A helix-borne phenylalanine stood out in the binding site of this target, the N-terminal Ras-GEF domain-containing protein from Aculeata. Around its ring, the N-terminal loop of a 63-residue minibinder met the end of the binder's second helix.

Target sequence: MALVYRDGNLVSGSLEALVQHMVPTEEYYPDRAYLFAFLLSARLFIKPHELLGEVCALCEHQQNLNGEGGKERLQRFVPRLVQLLAEWTETFPYDFRDERVMGHVRSITQKVAAVDAAARQEVSALLQNLLLRLTALERYEEGLARLATEATTEQLSQVRTNALNIRAR

Starting binder: MRIIAFPAGSSDEEFDRAVRNALSILRIYRSSDGDEEAIADFYRQLRQHFPEERIARGLRAVQ

That residue, Phe36, belonged to a largely nonpolar stretch of the target running from Ala33 to Phe45. The binder's first helix lay along this stretch and reached a target strand at Leu10, Val11 and Ser12. Each trial made one mutation in the incumbent, the best design so far. All structures and effects described here were computed, with each outcome decided by how a predicted interface was rated and never by an experiment.

Trial 1 changed binder tyrosine 29 to leucine and came out far behind in the prediction. From the first helix, the tyrosine had rested against the target's Leu44 and Phe45. With leucine, the binder could not be placed reliably, so the idea that the smaller side chain fell short of this patch remained an inference.

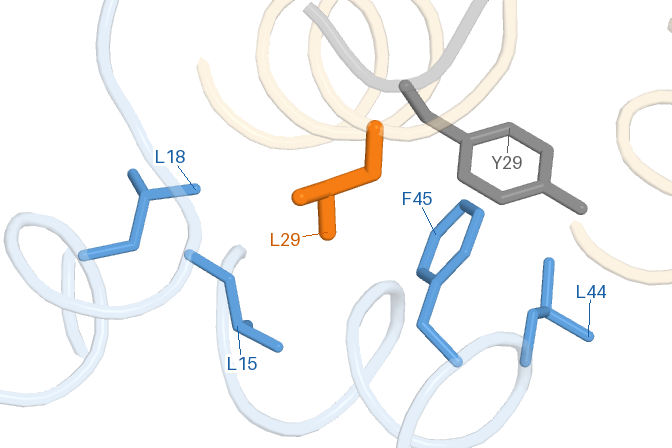
Tyrosine 29 (gray, old) to leucine (orange, new), with target Leu15, Leu18, Leu44 and Phe45 in blue. Only one of the repeated predictions is pictured each time, with dashes for its possible hydrogen bonds; the text counts only contacts that most of the models share.

In trial 2, leucine 26 to glutamine also finished far behind. This first-helix leucine had only grazed target Leu44, and glutamine made no lasting contact. Binder Phe6 lost target Ala33, and binder Ile28 lost target Val11. A polar amide may have been a poor fit among nonpolar neighbours.

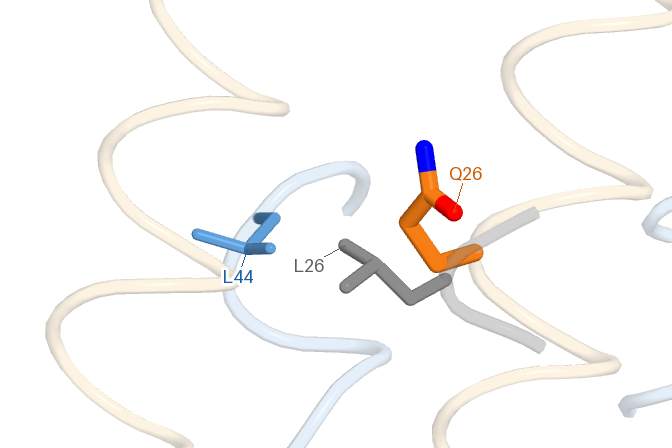
Leucine 26 to glutamine, beside target Leu44.

Asparagine 21 to leucine, in trial 3, came out ahead in the prediction and was carried forward. Where asparagine on the first helix had touched target Tyr34, leucine covered both Ala33 and Tyr34. Binder Leu26 also settled against target Leu44, and binder Gln45 against target Leu40. A hydrocarbon side chain probably matched the alanine methyl and tyrosine ring better than an amide did.

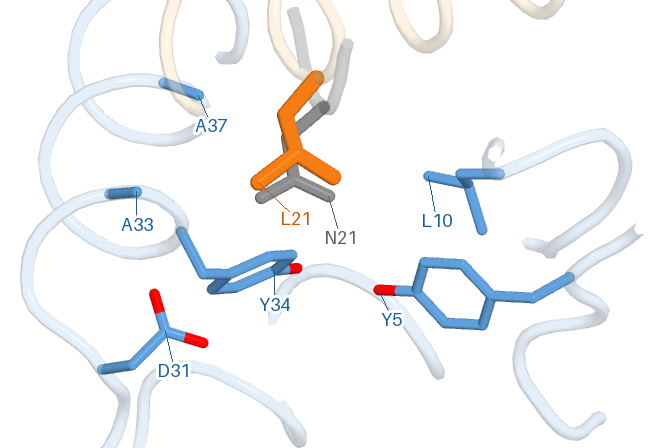
Asparagine 21 to leucine, among target residues including Ala33, Tyr34 and Ala37.

Trial 4, leucine 26 to valine, ended about level with the new incumbent and was not kept. Valine still reached target Leu44. The binder's N-terminal loop gained contact with target Tyr94 and a backbone hydrogen bond to Thr91, while contacts with target Ala33 and Leu40 dropped away elsewhere. Alongside the glutamine result, this suggested that nonpolar character mattered more here than length.

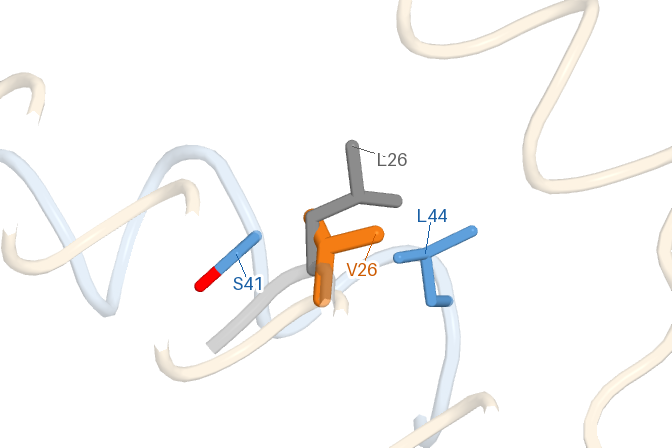
Leucine 26 to valine, with target Ser41 and Leu44.

The prediction put trial 5, glutamine 45 to valine, far behind. Both side chains lay against target Leu40 from the binder's second helix, so the contacts did not explain the loss. Valine branches close to the backbone and tends to suit helices poorly, which was one possible cause.

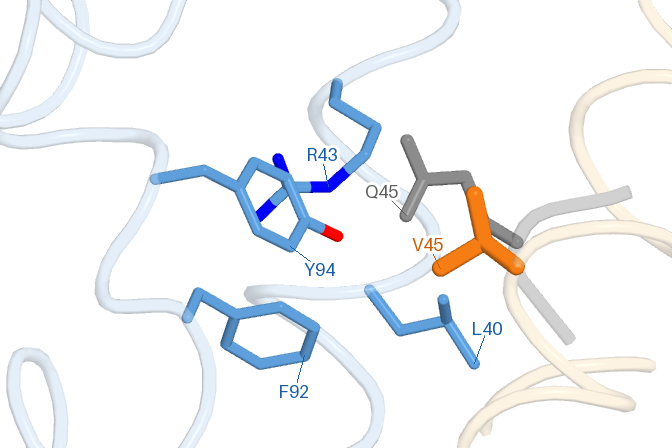
Glutamine 45 to valine, near target Leu40, Arg43, Phe92 and Tyr94.

With serine 24 to threonine, trial 6 came out behind. The serine, on the first helix, had hydrogen-bonded to the backbone of target Leu10. Threonine touched Leu10 and Val11 but lacked that bond. Binder Ile28 lost those same strand residues, and binder Ala61 lost its backbone hydrogen bond to target Asn9. Although binder Leu21 gained Leu10, the added methyl seemed to disturb the fit along the strand.

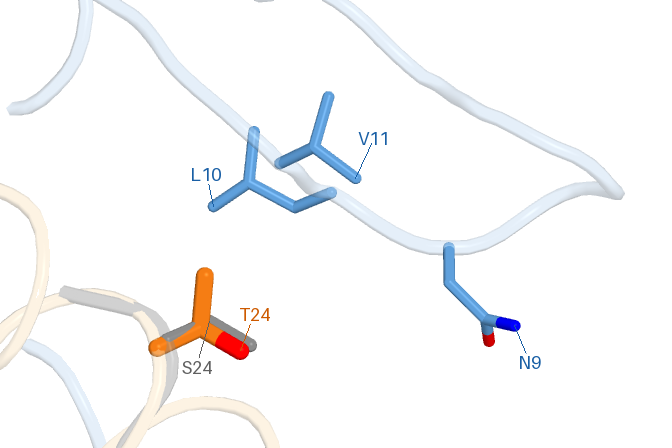
Serine 24 to threonine, alongside target Asn9, Leu10 and Val11.

Trial 7 took tyrosine 29 to phenylalanine and fell far behind in the prediction. The ring still met target Leu44 and Phe45, and the only contact lost was between binder Phe6 and target Ala33. Since leucine had also fared badly, the tyrosine hydroxyl appeared to matter, though the contacts revealed no partner for it.

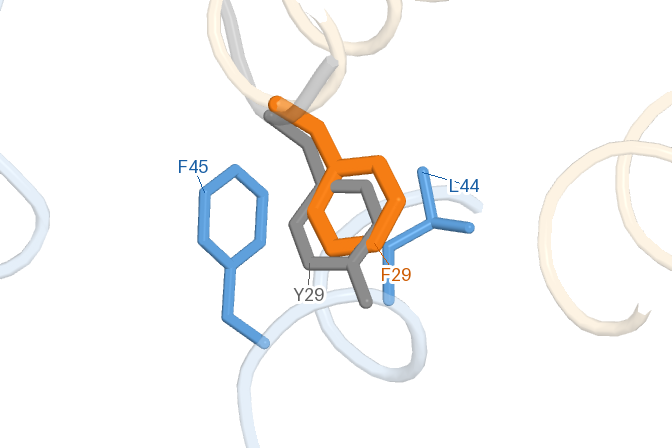
Tyrosine 29 to phenylalanine, with target Leu44 and Phe45.

Valine 62 to leucine made little difference in trial 8, and the incumbent stayed. On the third helix, the longer side chain turned a glancing contact with target Asn9 into a fuller one. That gain may have been offset, because binder Ala61 lost its hydrogen bond to Asn9 and binder Gln45 left target Leu40.

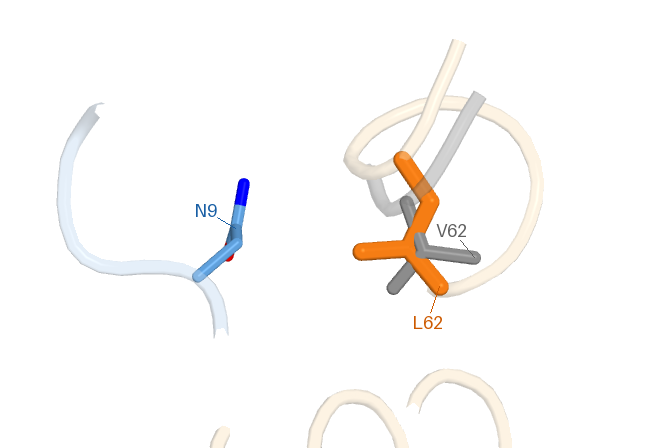
Valine 62 to leucine, next to target Asn9.

In trial 9, serine 24 to aspartate came out far behind. Aspartate kept a hydrogen bond to the target's Leu10 backbone and added contact with Asn9, while binder Ala5 gained a backbone bond to target Thr91. However, binder Ala61 lost its bond to Asn9, and binder Phe6 and Gln45 parted from target Ala33 and Leu40, respectively. As with threonine, the space beside the strand may have been too tight, with partial burial of a charge adding to the cost.

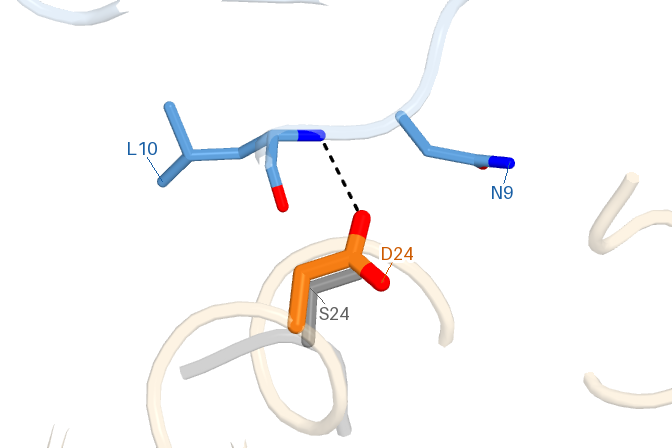
Serine 24 to aspartate, beside target Asn9 and Leu10.

Alanine 22 to glycine left trial 10 far behind in the prediction. The alanine methyl had sat against target Ala37, whereas glycine only brushed Ala37 and Ser41. Nearby contacts rearranged: some formed, but binder Ile25 lost target Ser41 and binder Tyr29 lost target Leu44. Removing the methyl probably both loosened a close fit and made the first helix more flexible.

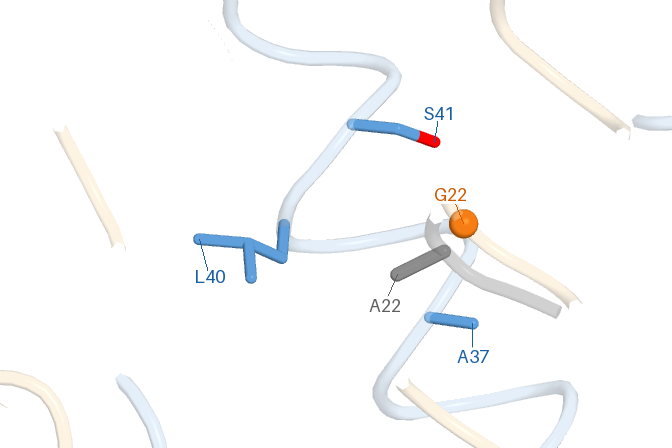
Alanine 22 to glycine, with target Ala37, Leu40 and Ser41.

Trial 11 changed phenylalanine 50 to glutamate and trailed the incumbent by a wide margin. From the loop after the second helix, the ring had leaned on target Phe36, while glutamate found no stable partner. Binder Phe6 and Leu21 both lost target Ala33, and the bond from binder Ala61 to target Asn9 disappeared. A carboxylate was presumably a poor substitute for ring-to-ring packing.

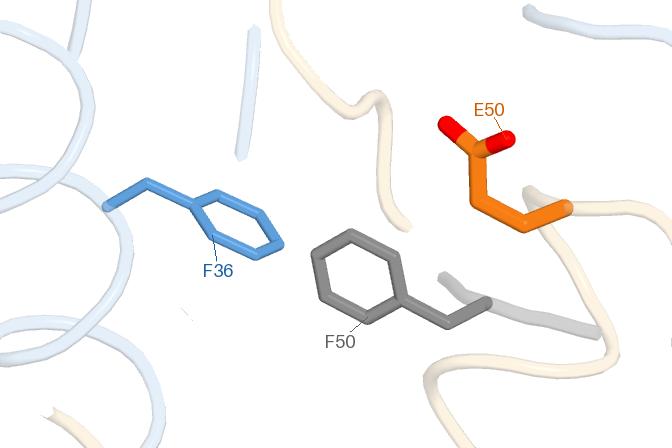
Phenylalanine 50 to glutamate, near target Phe36.

Glutamine 45 to lysine, in trial 12, came out roughly even and was not adopted. Lysine exchanged contact with target Leu40 for Arg43 and Tyr94, bringing its positive charge close to the arginine's. Binder Ile4 gained Tyr94, while binder Ser24 lost its hydrogen bond to the target strand. Unlike valine, lysine shares glutamine's long, flexible stem, which may explain why it was tolerated.

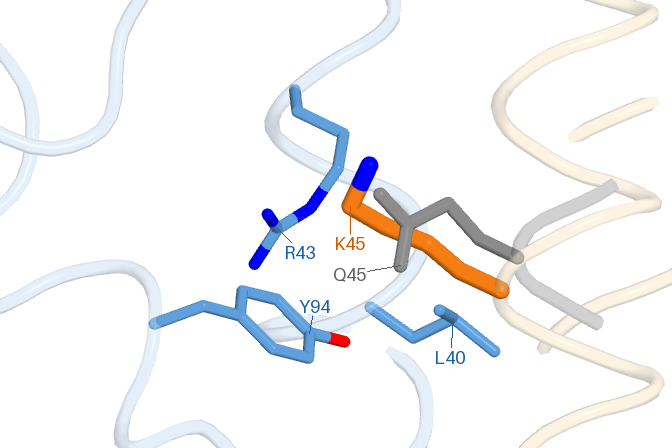
Glutamine 45 to lysine, among target Leu40, Arg43 and Tyr94.

The prediction hardly moved for trial 13, serine 10 to aspartate, so serine stayed. This binder loop residue had only skimmed target Arg32, and aspartate formed no persistent contact despite its complementary charge. Binder Glu14 did come against Arg32, without evident benefit.

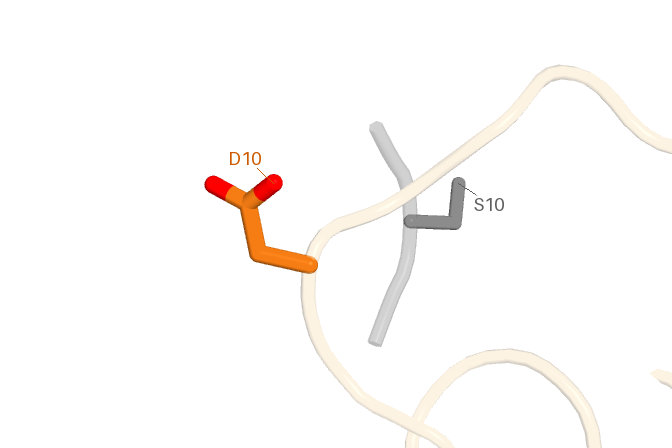
Serine 10 to aspartate, with the old binder laid onto the new pose and no target residue near enough to draw.

Trial 14, leucine 21 to phenylalanine, finished about level and left the incumbent in place. The ring covered target Ala33 and Tyr34 as leucine had. Binder Ile4 gained target Tyr94, but binder Ala22, Leu26 and Gln45 lost their contacts with target Ala37, Leu44 and Leu40, respectively. Nonpolar coverage seemed to be what this position needed, and extra bulk brought no net gain.

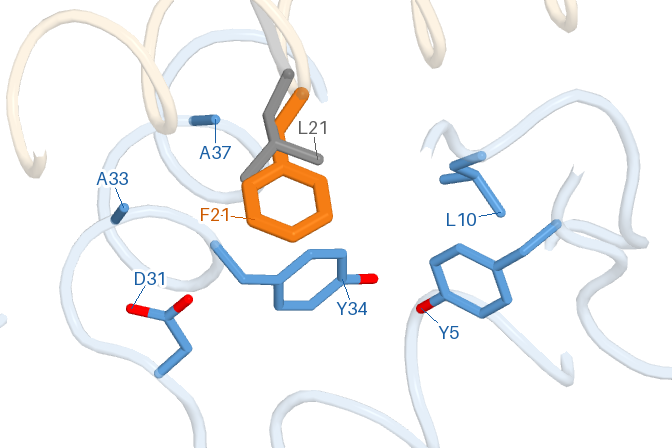
Leucine 21 to phenylalanine, among target residues including Ala33, Tyr34 and Ala37.

Alanine 8 to serine came out neither ahead nor behind in trial 15 and was set aside. Both versions of this loop residue made only faint contact with target Arg32, and serine also grazed target Glu90. The position was probably too peripheral for a hydroxyl to matter.

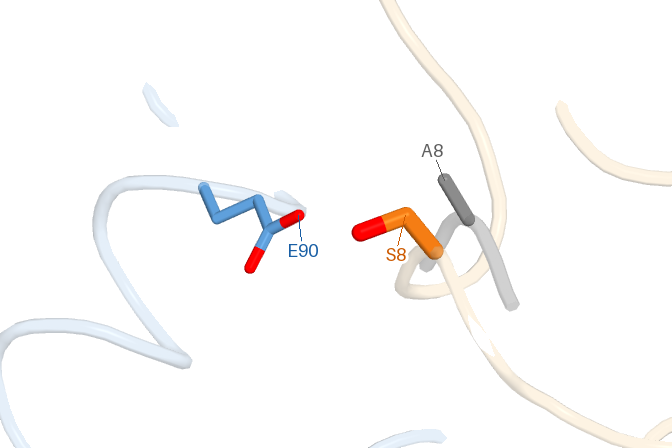
Alanine 8 to serine, near target Glu90.

In trial 16, histidine 49 to methionine roughly tied with the incumbent and was not retained. In the incumbent, this second-helix histidine lay against target Phe36 and Phe92. Methionine kept Phe36 but met Leu40 in place of Phe92, and contacts with target Arg32, Ala33 and Leu44 were lost elsewhere. Greater hydrophobicity alone was apparently not enough.

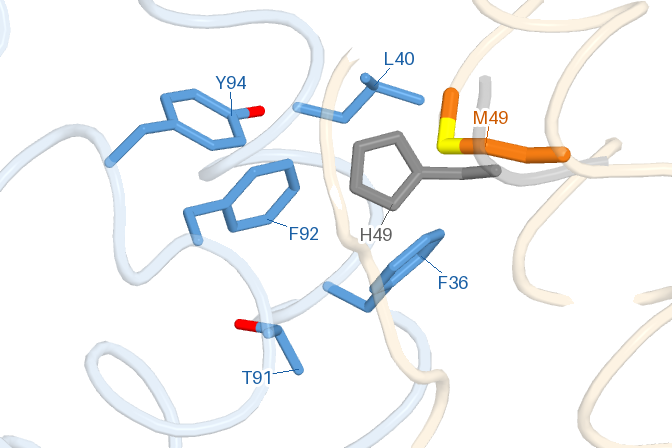
Histidine 49 to methionine, with target Phe36, Leu40, Thr91, Phe92 and Tyr94.

Trial 17 changed isoleucine 39 to phenylalanine and came out far behind in the prediction. The isoleucine, on the second helix, had scarcely reached target Leu44. Phenylalanine held no regular contact with the target, and binder Gln45 lost target Leu40. Such small changes did not account for the drop, though the larger ring may have upset packing within the binder.

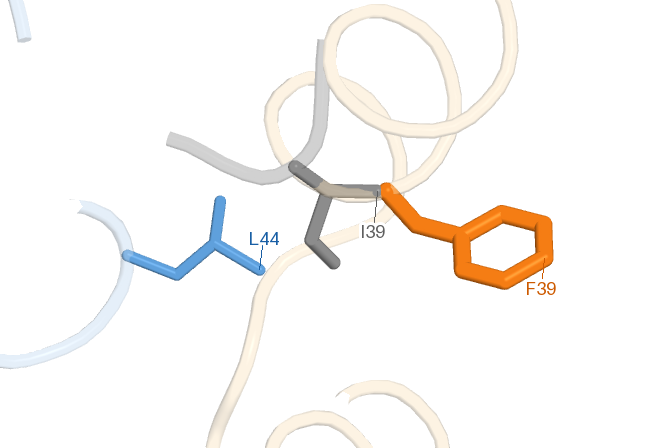
Isoleucine 39 to phenylalanine, near target Leu44.

Histidine 49 to phenylalanine put trial 18 ahead in the prediction, and this design became the incumbent. The new ring met target Phe36 and Phe92 just as histidine had, while binder Phe6 lost target Ala33. Given the neutral result with methionine, the gain plausibly came from placing a side chain that was both aromatic and nonpolar against the target's rings.

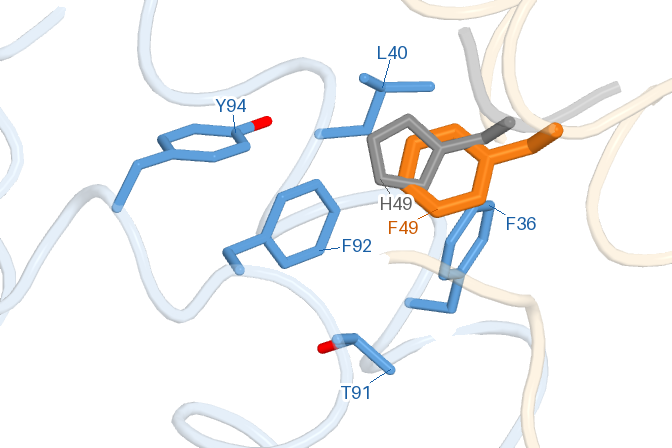
Histidine 49 to phenylalanine, with target Phe36, Leu40, Thr91, Phe92 and Tyr94.

The best design overall combined asparagine 21 to leucine with histidine 49 to phenylalanine. It came out far ahead of the starting binder in the prediction, and its interface was modelled with confidence.

Final binder: MRIIAFPAGSSDEEFDRAVRLALSILRIYRSSDGDEEAIADFYRQLRQFFPEERIARGLRAVQ

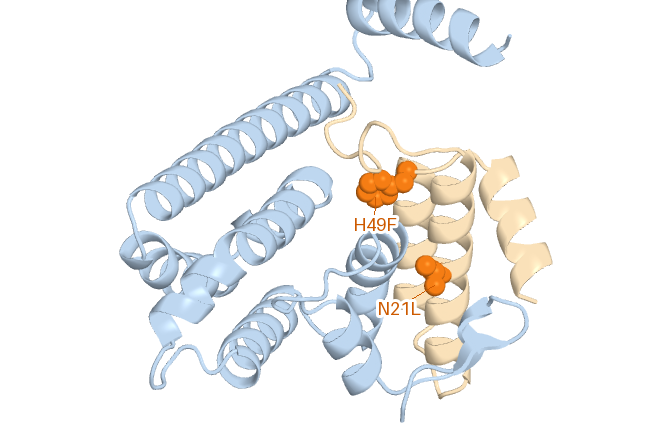
The whole final complex, with the target pale blue, the binder pale orange and the mutated side chains, Leu21 and Phe49, as orange spheres.

Taken together, the predictions favored close nonpolar coverage of the target's helical face. That meant aromatic rings at binder positions 49 and 50 against target Phe36, leucine or phenylalanine at 21 over target Ala33 and Tyr34, and an aliphatic residue at 26 near target Leu44. At position 29 they favored tyrosine over both leucine and phenylalanine. Small residues suited the close approaches, with binder Ala22 against target Ala37 and binder Ser24 hydrogen-bonded to the target's Leu10 backbone. Position 45 accepted a long, flexible polar side chain. Binder Ile25, Ile28 and Phe42 also packed into the modelled interface, and binder Glu14 and Arg17 formed salt bridges with target Arg32 and Asp31, respectively, but none of these was varied.

The predictions disfavored polar replacements at binder positions 26 and 50, larger side chains at 24, glycine at 22, valine at 45 and a bulky ring at 39. They were largely indifferent to the mutations tried at the edge of the interface, at positions 8, 10 and 62.